A phenylalanine juts from a strand of our target, a PAAR domain-containing protein from Enterobacteriaceae, and the starting nanobody gathers aromatic and aliphatic side chains around its ring. Every structure and binding effect described here comes from computation, and none has been measured.

The target sequence: MMRKILCAGDVPKTGGQVLPPSAATCLIGNRQAALIGGQAFCAACGQTGIIIKAGGPYRPRYPGGEGALEFDVLQCGCQPLPKLLVVTHNQAKVEDQNQGITD

The starting nanobody: QVQLVESGGGLVQAGGSLRLSCAASGRTSSIVKIGWFRQAPGKERDIVAAIFLKYDITYYADSVKGRFTISRDNAKNTVYLQMNSLKPEDTAVYYCNADILNEETLRLSRSWGQGTQVTVSS

A model of the two together, with the target as the first chain:
Amino acid sequence: MMRKILCAGDVPKTGGQVLPPSAATCLIGNRQAALIGGQAFCAACGQTGIIIKAGGPYRPRYPGGEGALEFDVLQCGCQPLPKLLVVTHNQAKVEDQNQGITD
Amino acid sequence: QVQLVESGGGLVQAGGSLRLSCAASGRTSSIVKIGWFRQAPGKERDIVAAIFLKYDITYYADSVKGRFTISRDNAKNTVYLQMNSLKPEDTAVYYCNADILNEETLRLSRSWGQGTQVTVSS
């Protein structure tokens, strides 16, 4: 499935925001691409949480690790865990399946 | 270990202002976020505002936007909540909260103050 690259300033479904990564990634426009294991704030529970994979396993790789994608989830205090939504751009996408058609 | 002490609560008339303080001590370099929550009687504890210390990024609940301002003084390890144009519905116990990163486990934990009462009379 082609999915948008998650960036700082994108949002959990429950409100809040994705925080800048602590390690090197790339810029999509003027926003840093987010990492798996990076942080986001959930406004519904008021907690900082950890970005974890959902859906297909393939991710872009940056010097700081694996990149997060839209619809990855935030491990915070909510049940169910909120999906992360891309709102900062509408252009950068990657394939989340490694079925011999992507790296 | 992180300890948080709130101060600055009290009684105020509607339309008035208060400034809450949250003084942090202990291993404060591990704090990634300071937040203010409030709990009115019979209600759950709700987020009011937060500041992400590395980035100076702020968050405000819709009910307080334009009236409340969160800020910090790094020299004093203190975060402030300036509350203006107070309404009776702002009456609650206000809690300071910290999200703390354990650098060895890379897990987040939370620390809470004991709370400070804010009462807004009409």

Residues are numbered sequentially along each chain, without an antibody numbering scheme, which makes that phenylalanine Phe41. Each candidate is built from the current lead, the best design so far, and compared with it.

The first candidate puts arginine in place of the binder's Tyr59, in CDR2, and the model reports greatly impaired binding. The tyrosine rests against target Phe41 and Ala43, whereas the arginine version finds no reliable binding position. A flexible, charged side chain is probably a poor substitute on this nonpolar patch.

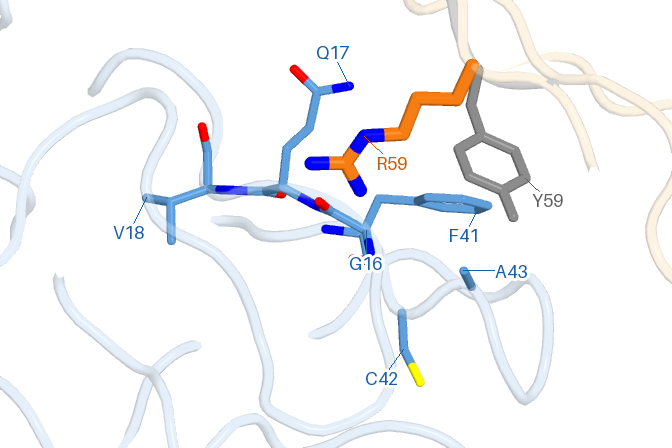
Arginine (orange) in place of binder Tyr59 (gray), overlaid on the lead's pose, with target residues including Phe41 and Ala43 in blue. In every panel, a dashed line is a polar contact in that particular model; a bond that most other predictions lack is treated as absent in the text.

Glycine in place of Asp99, in the binder's CDR3, is expected to lower affinity sharply. The aspartate nestles against target Thr48 and hydrogen-bonds to both its backbone and its side chain. Glycine has no side chain to do this with, and no dependable complex emerges.

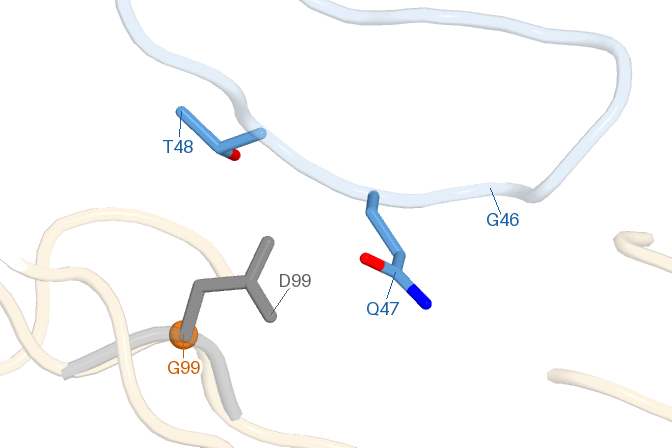
Glycine in place of Asp99, overlaid on the lead's pose beside target Gly46, Gln47 and Thr48.

With methionine in place of the same Asp99, the binder is predicted to grip far worse. Its placement is again uncertain, so bulk apparently cannot stand in for the carboxylate's hydrogen bonds.

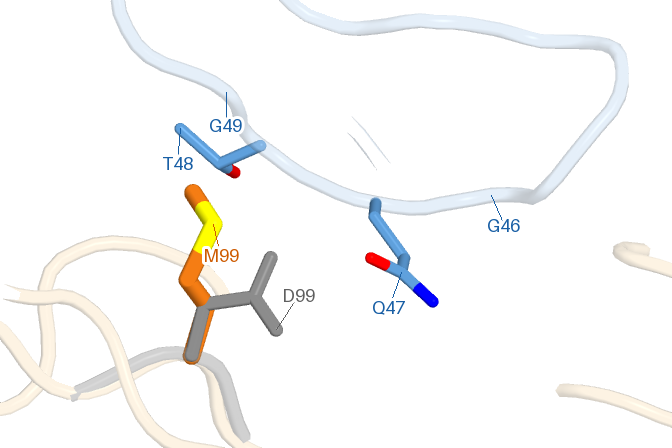
Methionine in place of Asp99, overlaid on the lead's pose near target Gln47, Thr48 and Gly49.

Modelled binding is better with methionine in place of CDR3's Leu108. Leucine lies against target Thr48, Gly49 and Ile50; methionine keeps Thr48 and trades the others for Gln39. Its longer, unbranched chain may follow this surface more comfortably. This becomes the current lead.

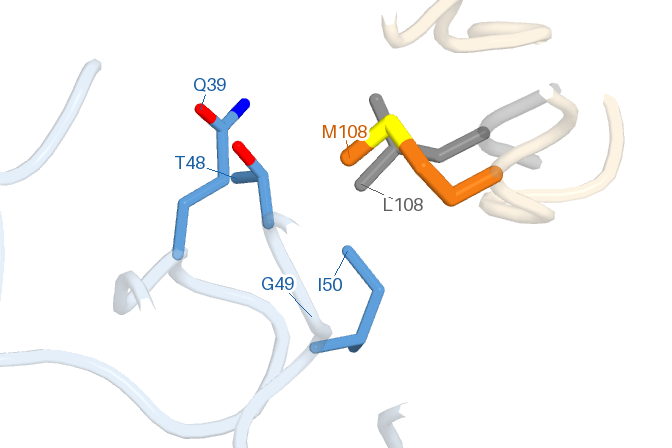
Methionine in place of Leu108, with target Gln39, Thr48, Gly49 and Ile50.

For leucines in place of both Phe52 and Tyr59 in CDR2, the model returns severely impaired binding. Both rings touch target Phe41, with Phe52 also meeting Leu19 and Tyr59 meeting Ala43. Without them there is no convincing docked arrangement, though this pair cannot tell us which loss matters.

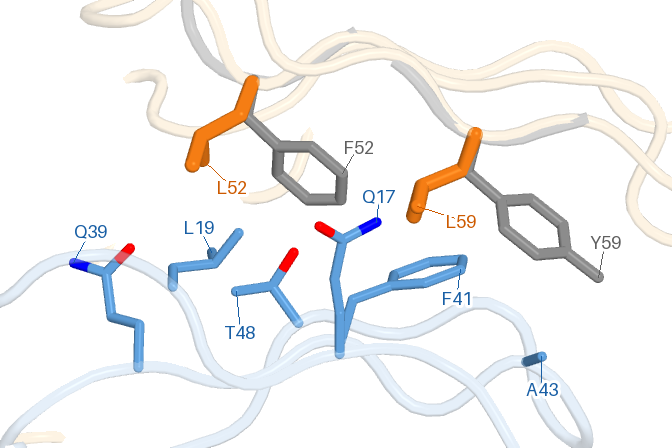
Leucines in place of Phe52 and Tyr59, overlaid on the lead's pose near target Leu19, Phe41 and Ala43.

Leucine in place of binder Tyr59 alone is expected to cut affinity steeply. The binder again lacks a settled position, so this change is damaging by itself. Target Phe41 and Ala43 seem to need a broad ring as well as hydrophobicity.

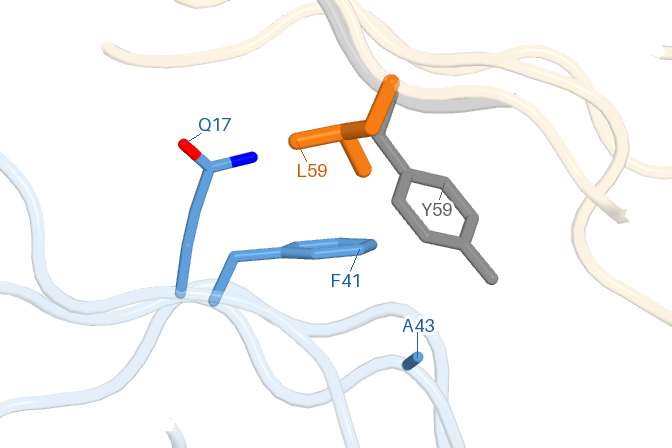
Leucine in place of Tyr59, overlaid on the lead's pose beside target Gln17, Phe41 and Ala43.

With leucine in place of Ile57 in CDR2 and arginine in place of Glu104 in CDR3, the binder's predicted grip improves. Isoleucine touches target Leu19 and Pro20, while leucine keeps only Pro20, and the backbone of neighbouring binder Thr58 gains a hydrogen bond to target Gln17. Position 104 makes no lasting contact before or after. The new bond may help, but the two changes cannot be separated, and both enter the current lead.

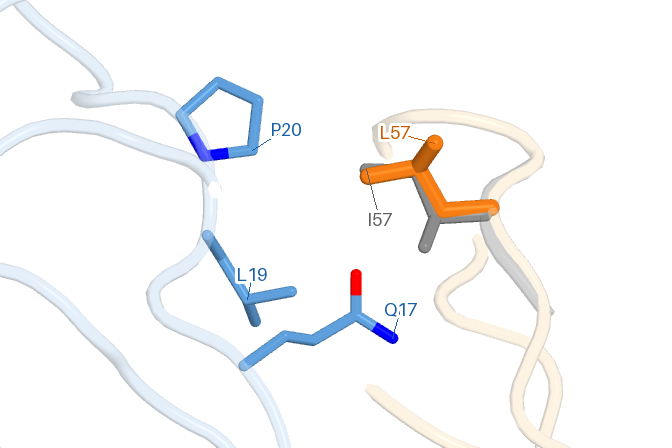
Leucine in place of Ile57, with target Gln17, Leu19 and Pro20.

Computed binding is essentially unaffected by histidine in place of CDR3's Arg110. In the current lead, arginine leans on target Gln47. Histidine does so too and adds a hydrogen bond, but an extra bond need not bring a net gain. Arginine stays.

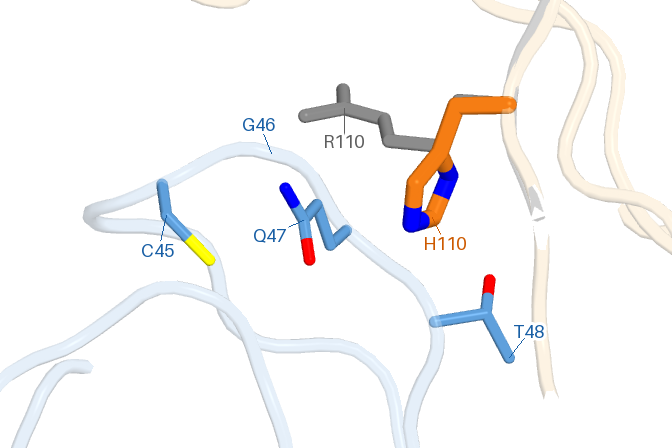
Histidine in place of Arg110, with target Cys45 through Thr48.

The model shows about the same binding for glycine in place of Leu106 in CDR3. Either residue only grazes target Ile50, so there is presumably little packing to lose. The change is not kept.

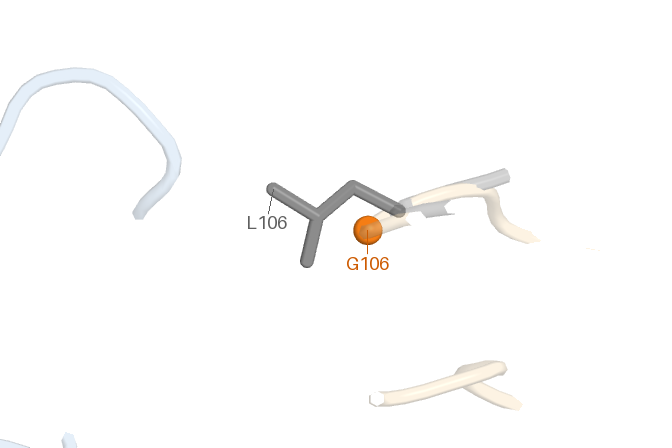
Glycine in place of Leu106, with no target residue near enough to draw.

Glutamate in place of CDR1's Lys33, together with phenylalanine in place of CDR2's Tyr55, is expected to lower affinity greatly. The lysine hydrogen-bonds to the backbone of target Gly46, while the tyrosine sits against target Pro20 and bonds to its backbone. The candidate cannot be placed reliably. Both changes remove a hydrogen-bond donor, so either could be responsible.

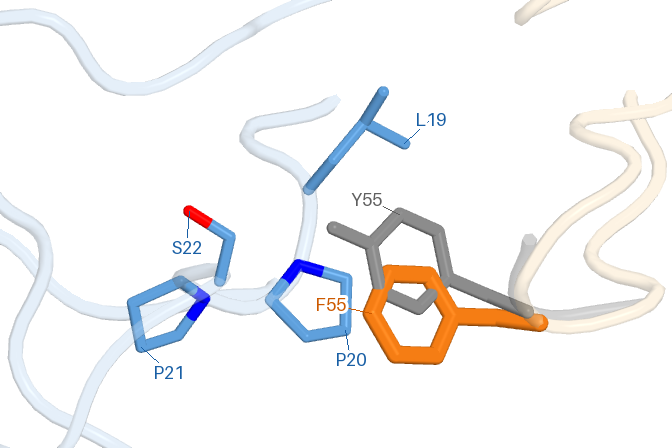
Phenylalanine in place of Tyr55, overlaid on the lead's pose beside target Leu19 through Ser22.

With valine in place of Tyr59, the binder is predicted to hold on far more weakly. Valine still reaches target Phe41 but misses Ala43. Elsewhere, binder Phe52 picks up target Thr48, but binder Ala50 leaves Phe41, Leu57 leaves Pro20, and Thr58 loses its bond to Gln17. The tyrosine may help seat the whole of CDR2.

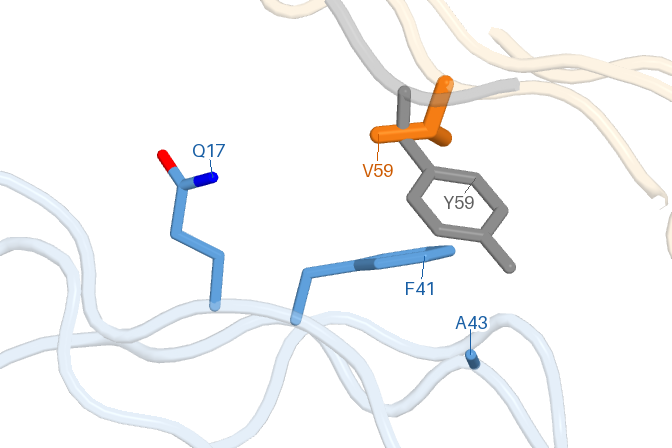
Valine in place of Tyr59, with target Gln17, Phe41 and Ala43.

Modelled binding is far worse with leucine in place of Thr58 in CDR2 and asparagine in place of Leu101 in CDR3. Position 58 loses its backbone bond to target Gln17, and position 101, which brushes target Gln39 and Ile50 as leucine, now brushes only Gln39. Binder Met108 gains target Ile50, but Ala50 and Leu57 part from target Phe41 and Pro20, respectively. A disturbed CDR2 is a plausible cause, though neither change is isolated here.

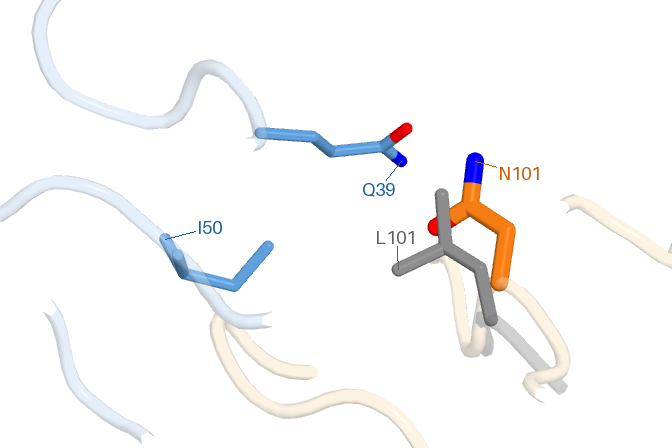
Asparagine in place of Leu101, with target Gln39 and Ile50.

For arginine in place of binder Lys33 plus isoleucine in place of Leu106, the model gives heavily impaired binding. Arginine lies against target Phe41 without lysine's bond to Gly46, while isoleucine turns a glancing contact into packing against target Gly37 and Ile50. Binder Ala50 also loses Phe41, and Thr58 its bond to Gln17. The added packing apparently fails to cover these losses.

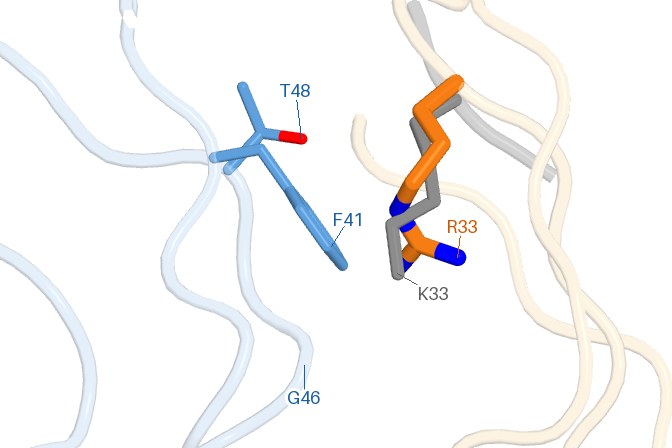
Arginine in place of Lys33, with target Phe41, Gly46 and Thr48.

Asparagine in place of the binder's Leu106 is expected to raise affinity. Where leucine skims target Ile50, asparagine hydrogen-bonds to the backbone of target Gly37. Since glycine here makes little difference, the gain probably comes from the amide's bond rather than from removing leucine. The change joins the current lead.

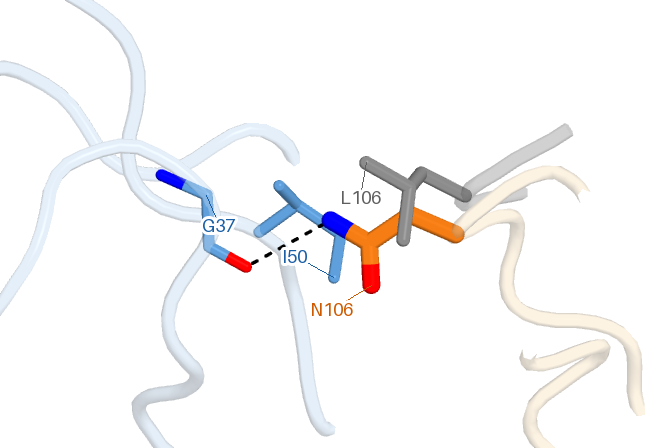
Asparagine in place of Leu106, with target Gly37 and Ile50.

With serine in place of Phe52 in CDR2, the predicted grip is much weaker. The ring spans target Leu19 and Phe41, and with serine no trustworthy complex forms. A small polar side chain likely leaves a hollow between those hydrophobic residues.

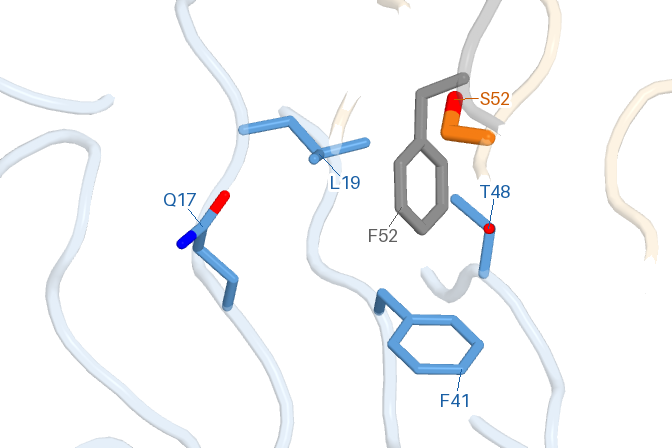
Serine in place of Phe52, overlaid on the lead's pose near target Leu19 and Phe41.

Computed binding is about the same with phenylalanine alone in place of binder Tyr55. The bond to target Pro20's backbone goes, but the ring still covers Leu19 and Pro20, so the hydroxyl looks dispensable. That points to glutamate at 33 as the trouble in the earlier pair, although the lead has since changed. Tyrosine stays.

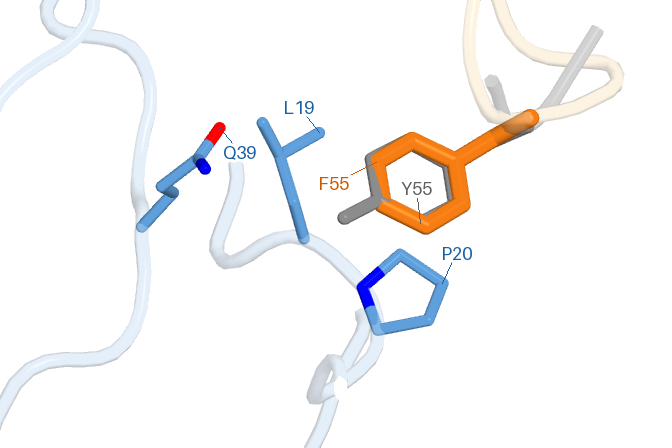
Phenylalanine in place of Tyr55, with target Leu19, Pro20 and Gln39.

The model finds binding largely unaltered for asparagine alone in place of binder Leu101. Leucine grazes target Gln39, asparagine grazes Gln39 and Ile50, and binder Met108 swaps Gln39 for Ile50. This tolerance suggests that leucine at 58 drove the earlier paired loss, again allowing for a different lead. The change is not carried forward.

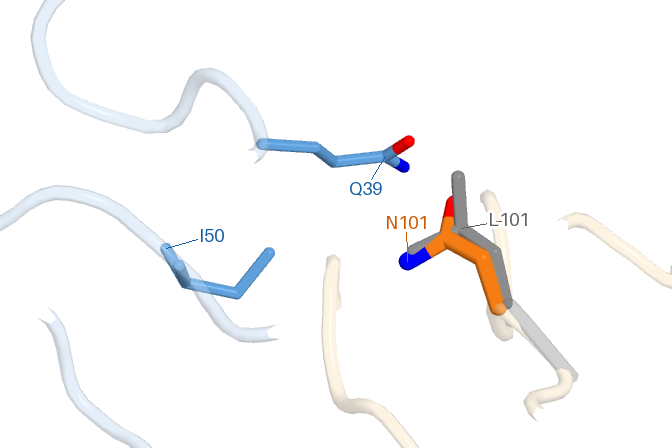
Asparagine in place of Leu101, beside target Gln39 and Ile50.

The best design overall carries leucine in place of Ile57, arginine in place of Glu104, asparagine in place of Leu106 and methionine in place of Leu108. It is predicted to bind far better than the starting nanobody, with a confidently modelled interface.

Its sequence: QVQLVESGGGLVQAGGSLRLSCAASGRTSSIVKIGWFRQAPGKERDIVAAIFLKYDLTYYADSVKGRFTISRDNAKNTVYLQMNSLKPEDTAVYYCNADILNERTNRMSRSWGQGTQVTVSS

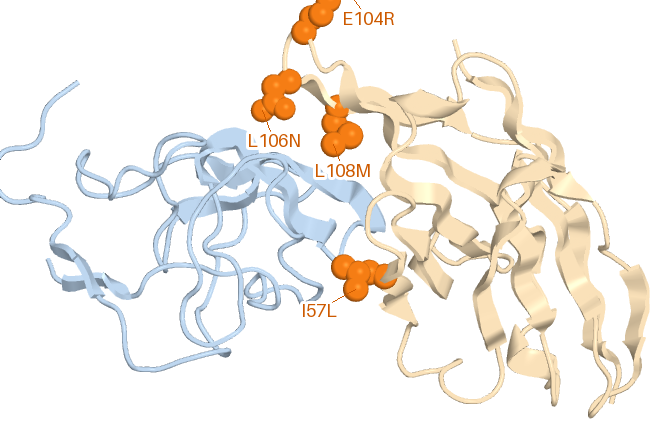
The whole final complex, with the target in pale blue, the binder in pale orange and the changed side chains as orange spheres.

What the predictions favor is, above all, a hydrophobic cradle for target Phe41. The binder's Phe52 and Tyr59 supply aromatic walls, helped by Ala50 and framework Ile47. Beside them, target Leu19 and Pro20 take a ring at binder position 55, with or without its hydroxyl.

Around that core, the predictions favor polar groups that meet the target: binder Asp99 at Thr48, Lys33 at the Gly46 backbone, Asn106 at the Gly37 backbone, and the Thr58 backbone at Gln17. The cases for Lys33 and Thr58 rest on paired changes. Flexible methionine suits position 108, while 101 and 110 tolerate the substitutions tried. Avoid trading the rings at 52 and 59 for nonaromatic side chains, removing the carboxylate at 99, or pulling CDR2 away from target Gln17 and Pro20. The predicted gains lie around the edge of the site, with its core left intact.